A helical minibinder against a phosphopantetheine-binding protein

The surface covered by the binder lay across two short helical stretches of the target, a phosphopantetheine-binding protein from Actinomycetes, and the loops beside them. It combined exposed aromatic and aliphatic side chains with a number of acidic ones. The binder was a 69-residue chain of three helices. Every structure and outcome described here was predicted by computer, and binding was never measured.

Target sequence: MSDDTGSAIDALDAAEFPLTRESVVADIAEVLGVERQAVTGGTDLIDHGLDSIRTMYLVEKWQALGVDIQFFDLVDDSTVDGWWRALEAKMKDGGGES

Starting binder sequence: SPQRRAWRTLKQNVRTLKKIIEENGVTDEVEEELKDAFLPIIAAALPSEYGELRDQLIDSFEELIEENQ

Predicted starting complex, target first:
């Protein structure tokens, strides 16, 4: 079945993305100066002290890893889950360009 | 802090404008009104010392407009 080969390759491609949810949480925790346990999916990052400058630092870090994310993609949802969904979407979109 | 208030202001306004654009699309007539609405939001939320970030936001907003025309 030729379709089975495509499914297995898709799973492997997803596993090779430059960011994981855990690495994103760790990056956020680092710029906030807190332990990763303090950063949960529903955490409002503004309430935890994230500002526009530290956000731009994260954006630039993730861009350097090859993720086509922009400040504008993140600014309207200040939760960890929202940011992960935006990053995941950009990685799936950009990962398909080869 | 001033930076945190600026972030919250930008968040609220960008969310509103994205919703308007995504729900209504952008005709040529509406495009001018959207651009006119965005510039003062940027100016109010980000002082001139954030010039590069202001430019990036303007560019991203114009791309969103183009994607919805």
């Amino acid at each position: 079945m030729s379709d089975d080969t495509g499914s297995a390759i898709d799973a492997l491609d997803a596993a090779e993305f430059p960011l994981t949810r855990e690495s994103v949480v760790a990056d956020i925790a680092e710029v906030l100066g807190v332990e990763r346990q303090a950063v949960t999916g529903g955490t409002d990052l503004i309430d935890h002290g994230l500002d526009s400058i530290r956000t731009m630092y994260l954006v630039e870090k993730w861009q350097a890893l090859g993720v086509d994310i922009q400040f504008f993609d993140l600014v309207d949802d200040s939760t960890v889950d929202g940011w992960w969904r935006a990053l995941e979407a950009k990685m799936k979109d950009g990962g398909g360009e080869s | 802090s001033p930076q945190r208030r600026a972030w919250r202001t930008l968040k609220q306004n960008v969310r509103t404008l994205k919703k308007i654009i995504e729900e209504n699309g952008v005709t040529d007539e509406v495009e001018e009104e959207l651009k006119d609405a965005f510039l003062p939001i940027i100016a109010a939320a980000l002082p001139s010392e954030y010039g590069e970030l202001r430019d990036q936001l303007i560019d991203s907003f114009e791309e969103l407009i183009e994607e919805n025309q």

In the starting model, the binder's first helix ran past target residues I46, V75 and D76, while its third helix lay against the target's M56, F71 and F72. A script chose the swaps, all of them in the binder, and each design was built on and compared with the current lead, initially the starting sequence.

The first design carried S60R, at a serine in the third helix that rested against the target's F72. It ranked far lower. The model could not place the binder with confidence, so no new contacts could be read. A long, charged arginine probably did not fit the space that serine had occupied.

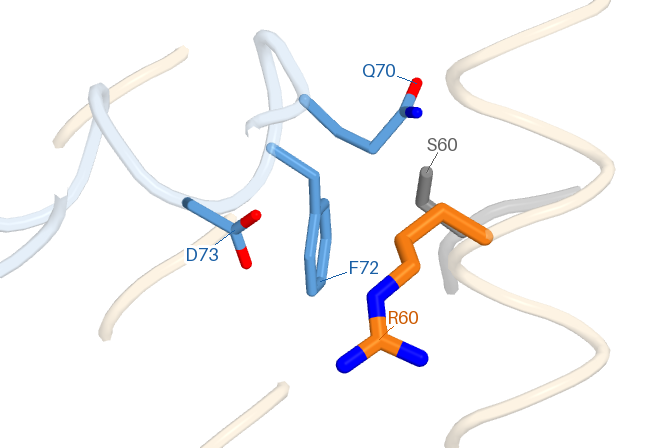
The S60R swap near Q70, F72 and D73 of the target, with the old side chain in gray, the new one in orange and target residues in blue. These views use one predicted model apiece and draw its polar contacts as dashes; some don't hold up in repeat predictions, and the text doesn't count them.

S60A replaced the same serine beside the target's F72 with alanine. This design ranked lower, although alanine still touched the ring. Since both a larger and a smaller residue lost ground, the position seemed to suit a compact side chain with a hydroxyl group.

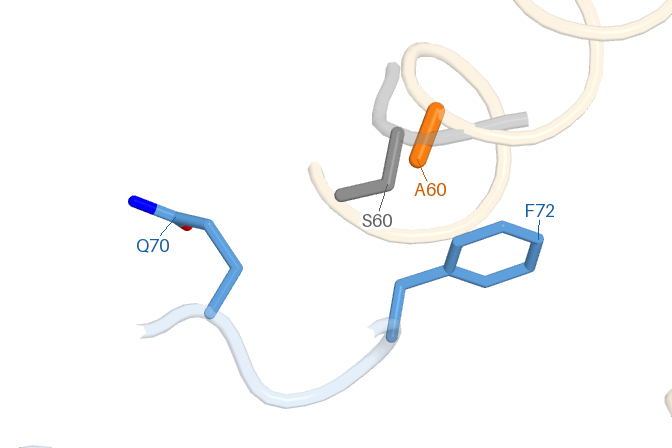
The S60A swap beside target residues Q70 and F72.

Q3E changed a glutamine near the start of the first helix that only grazed the target's D51. The ranking stayed about level, and the lead was kept. The glutamate lay against D51, bringing two negative charges together, but at the edge of the interface solvent may have softened the repulsion.

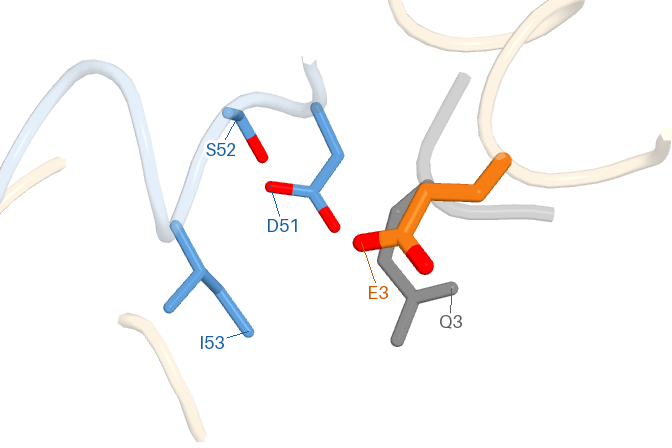
The Q3E swap with target residues D51, S52 and I53.

R8I+L46M altered a first-helix arginine that lay on the target's I46 and formed a salt bridge with D47, along with a loop leucine that brushed the target's S52. The pair ranked far lower, and no reliable pose emerged. Isoleucine could offer the aspartate neither charge nor a hydrogen bond, a plausible cost, though the methionine may have contributed.

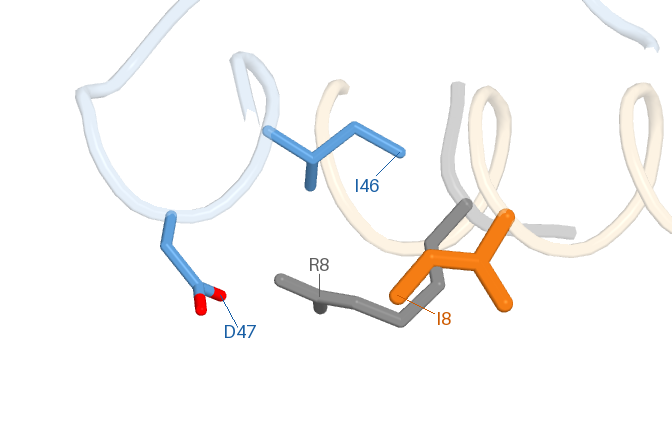
The R8I swap next to target residues I46 and D47.

In L57F+F61V, both swaps fell in the third helix, where L57 had touched the target's F71 and F72, and F61 had touched F72. The result was a far lower rank. The new phenylalanine kept both contacts and reached the target's V75, and valine still met F72. However, binder L53 left the target's F71, and binder K18 lost its hydrogen bond to the F72 backbone. Shifting bulk between the two positions may have distorted the fit around the target's rings.

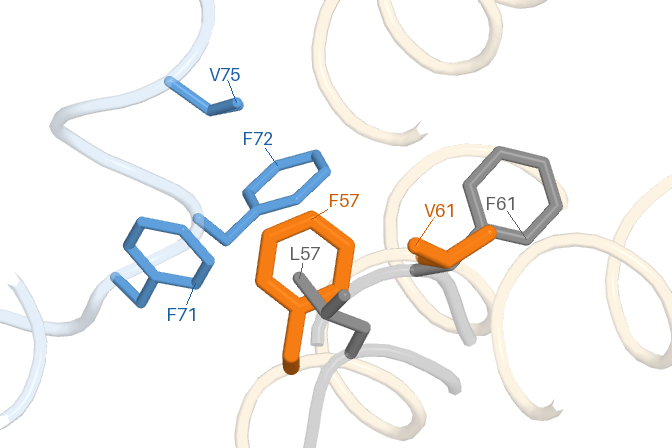
The L57F+F61V swaps with target residues F71, F72 and V75.

Q3T+F61M replaced the glutamine that grazed the target's D51 and the phenylalanine that met its F72. This design also ranked far lower. Threonine made no lasting contact, while methionine remained against F72. A flexible chain may have been a poor substitute for a rigid ring, although the two swaps were not tested separately.

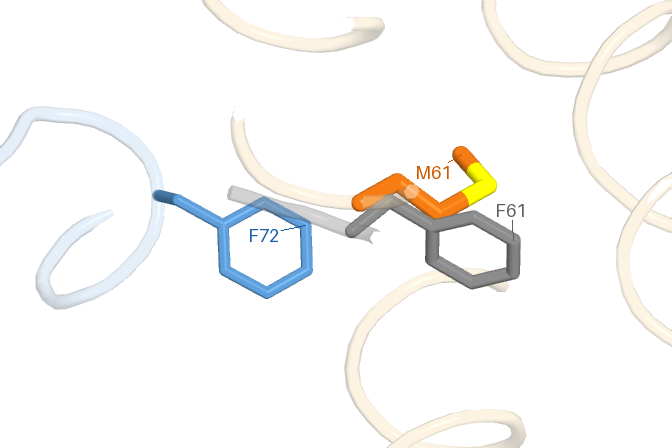
The F61M swap beside the target's F72.

V14A shortened a residue in the middle of the first helix that had touched the target's F72 and V75. It ranked higher and became the current lead. Alanine kept only the F72 contact, but binder W7 gained a hydrogen bond to the target's L50 backbone, and binder R15 reached V75. Binder R4 and R8 eased away from the target's I46. Removing the branched side chain probably let the helix settle at a more favorable angle.

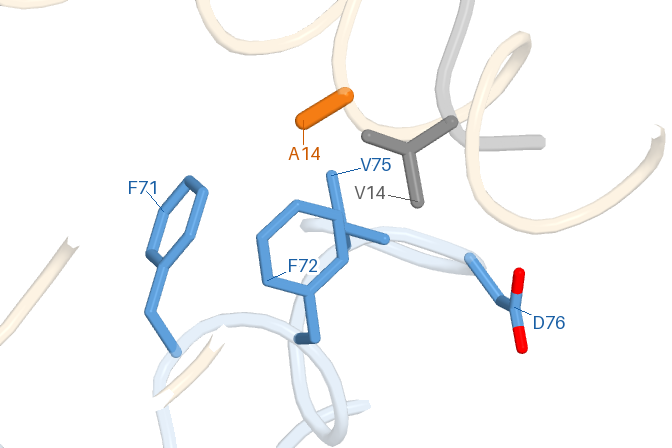
The V14A swap among target residues F71, F72, V75 and D76.

L64M changed a third-helix leucine that lay on the target's F72. The design ranked below the lead. Methionine still touched the ring, but binder K18 no longer packed against it. Leucine's branched shape may have held this cluster together better.

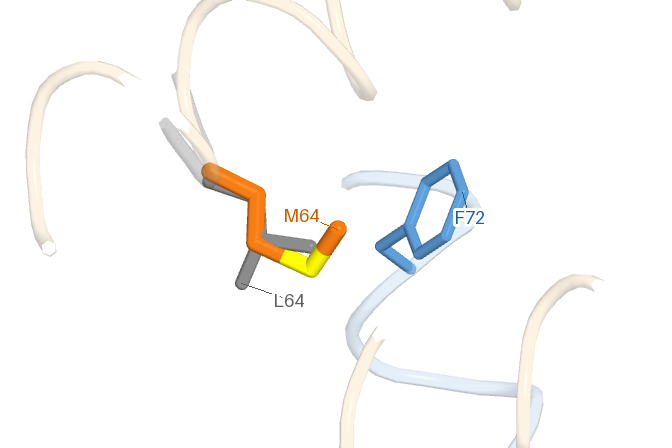
The L64M swap beside the target's F72.

A14W+Y50L replaced the alanine facing the target's F72 and a loop tyrosine resting on the target's I53. It ranked far lower, with no dependable placement of the binder. Crowding by tryptophan was a likely cause, given that alanine had outranked even valine there, but an effect of the leucine could not be excluded.

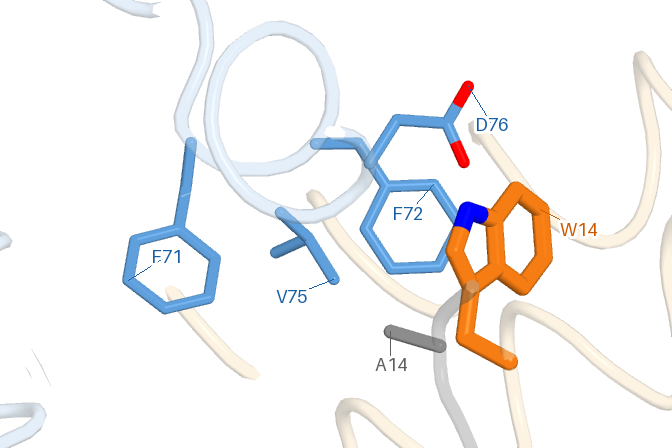
The A14W swap with target residues F71, F72, V75 and D76.

E67A removed a glutamate near the end of the third helix that had no consistent contact with the target. The rank was lower. Alanine made no such contact either, and among several distant shifts, binder K11 lost its salt bridge with the target's D44. The local contacts did not explain the result.

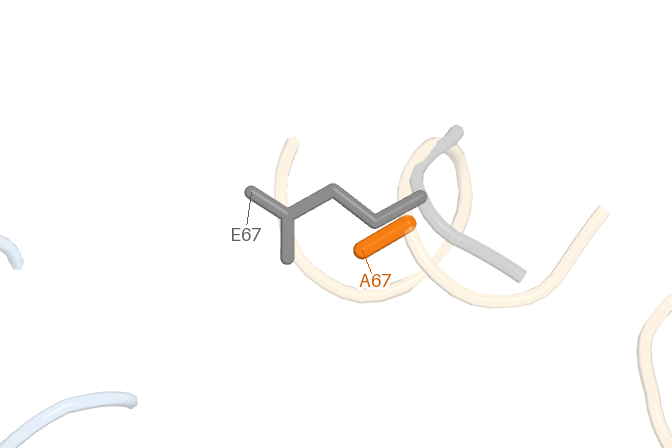
The E67A swap, with no target residue near enough to be shown.

R8Q+R15L replaced two arginines in the first helix. In the current lead, R8 only skimmed the target's I46 and D47, while R15 lay on V75 and D76 and hydrogen-bonded to the D76 backbone. The design ranked higher, and both swaps were carried forward. Glutamine formed a hydrogen bond to the target's I46 backbone, and leucine covered V75. The shorter polar chain may have matched the nearby loop better, and leucine was a natural partner for an exposed valine, but their separate contributions were unknown.

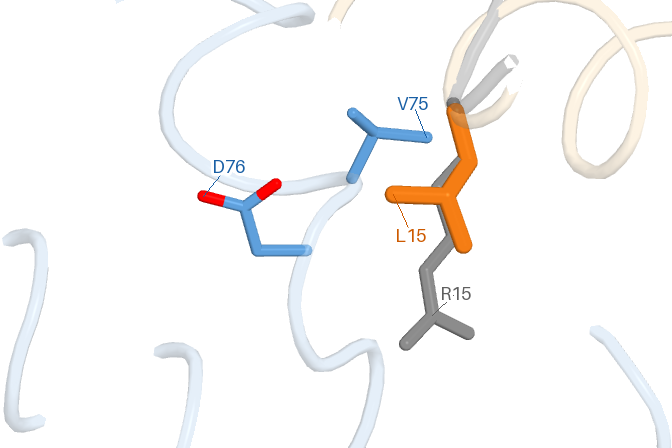
The R15L swap beside target residues V75 and D76.

W7N+L15V made two first-helix residues smaller. W7 had hydrogen-bonded to the target's L50 backbone and spread across D51, S52, T55, M56 and F71, and L15 had covered V75. Together the swaps ranked lower. Asparagine touched the target's D51 and hydrogen-bonded to both the side chain and backbone of S52, while valine stayed on V75. The new polar bonds apparently did not make up for the lost nonpolar surface.

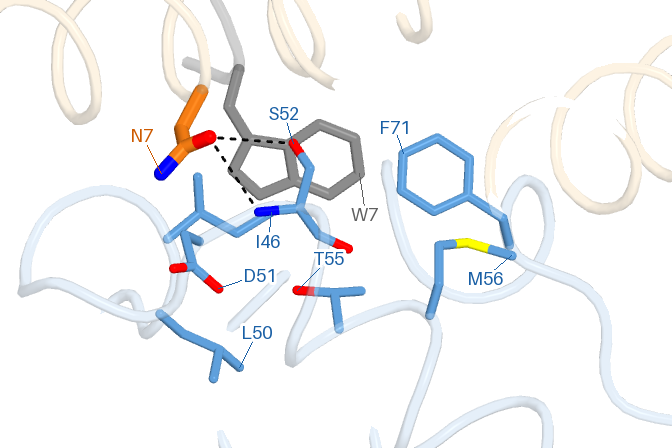
The W7N swap with target residues I46, L50, D51, S52, T55, M56 and F71.

L57I+F61M changed the leucine then lying on the target's M56 and F71, and the phenylalanine against its F72. It ranked far below the lead, and the model found no convincing pose. Both swaps preserved nonpolar character, which suggested that shape mattered here as well. All three designs that replaced F61 had fallen sharply, though each carried a second swap.

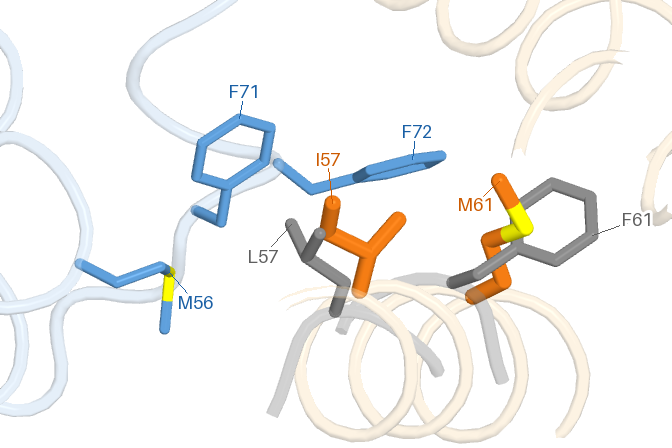
The L57I+F61M swaps with target residues M56, F71 and F72.

Q12R+Y50Q altered a first-helix glutamine with no regular target contact and the loop tyrosine on the target's I53. This design ranked higher and took over as the current lead. Arginine only just reached the target's D47, and glutamine lightly touched its S52 and I53. Elsewhere, binder K11 regained the target's V75 and binder L53 met S52, while binder A45 and L46 lost their contacts with that serine. Added positive charge near an acidic loop may have helped, as may a resettling of the binder's loop, but such light contacts gave no firm explanation.

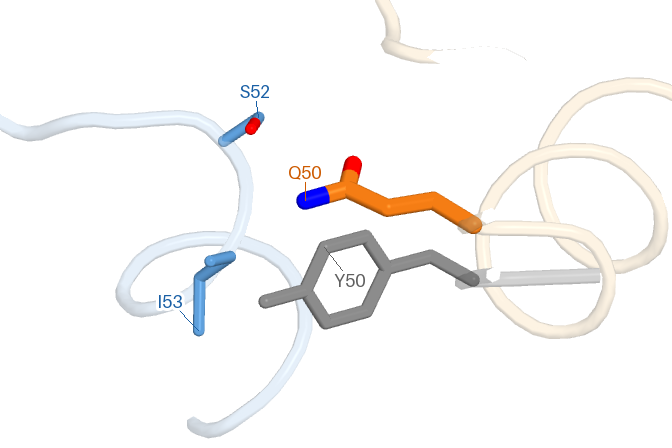
The Y50Q swap near target residues S52 and I53.

W7F+Q8R changed two neighbors in the first helix. The tryptophan by then hydrogen-bonded to the target's T55 as well as the L50 backbone, and the glutamine bonded to the backbones of the target's I46 and D47. A far lower rank followed. Phenylalanine still packed broadly and arginine formed a salt bridge with D47, but those hydrogen bonds were gone, as was the bridge from binder K11 to the target's D44. Phenylalanine lacks the indole NH, and a salt bridge was perhaps a poor exchange for well-placed backbone bonds.

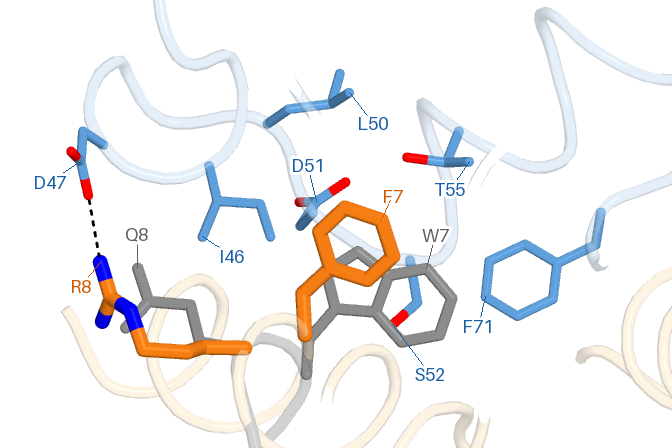
The W7F+Q8R swaps with target residues I46, D47, L50, D51, S52, T55 and F71.

W7F+K11M replaced the same tryptophan together with a lysine that bridged the target's D44 and D47 and lay along I46 and V75. The design ranked lower. Phenylalanine again packed without hydrogen bonds, and methionine touched the target's I46, F71 and V75 but could form no salt bridge. Nonpolar contact alone seemed not to replace the polar links lost at the two positions.

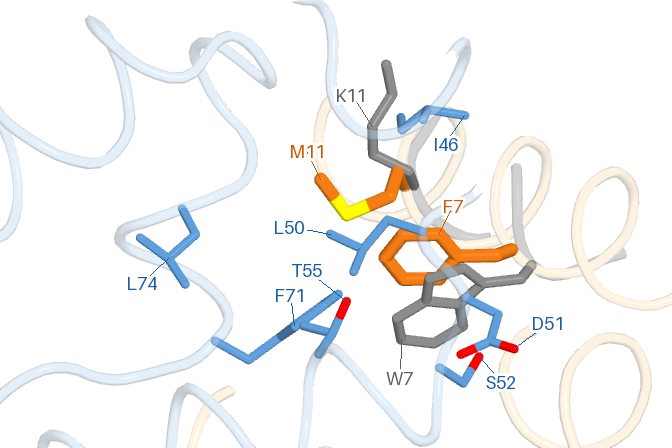
The W7F+K11M swaps with target residues I46, L50, D51, S52, T55, F71 and L74.

K19W changed a first-helix lysine that had no persistent contact with the target. It ranked far lower, and the binder's position became uncertain. No lost contact accounted for this, though trading a positive charge for a bulky ring near an acidic surface may have played a part.

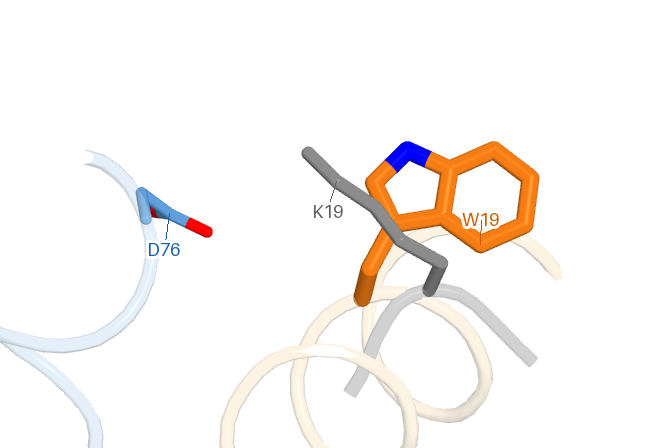
The K19W swap near the target's D76, with the variant overlaid on the earlier design's pose.

The best design overall was therefore the one carrying R8Q+Q12R+V14A+R15L+Y50Q. It ranked far higher than the starting sequence, and its interface was predicted with confidence.

Final binder sequence: SPQRRAWQTLKRNALTLKKIIEENGVTDEVEEELKDAFLPIIAAALPSEQGELRDQLIDSFEELIEENQ

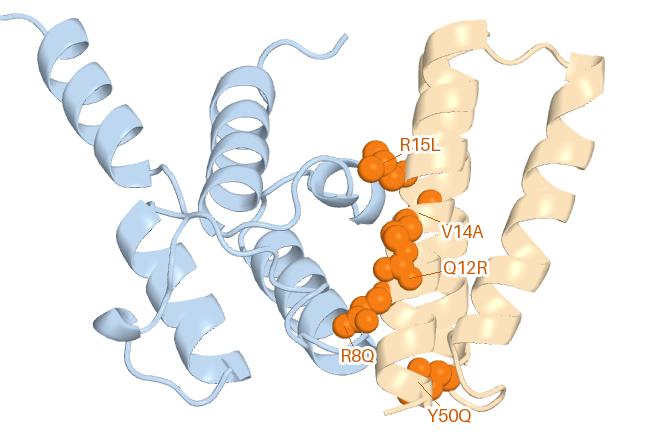
The whole final complex, with the target in pale blue, the binder in pale orange and the side chains that differ from the start as orange spheres.

The predictions favored a closely fitted nonpolar cradle for the target's F72, formed by binder A14, F38, F61 and L64 together with K18, which also formed a salt bridge with the target's D76. Beside it, binder L10 and L57 covered the target's F71. Position 14 did best with a small side chain, and position 60 with serine, which in the final model hydrogen-bonded to the backbones of the target's F71 and F72.

Along the first helix, the predictions favored tryptophan at position 7 for both broad packing and hydrogen bonding, and lysine at 11 for the target's D44 and D47. Glutamine at 8 suited the backbone of the target's I46 and D47, and leucine at 15 suited its V75. Arginine at 12 and glutamine at 50 accompanied a gain but made only light contact. Support for these choices came from paired swaps, so no one residue could be credited. The changes to avoid, on the same computed evidence, were added bulk at 14, 19 or 60, reshaping of the nonpolar residues at 57, 61 and 64, and removal of the polar links made by 7, 8 and 11.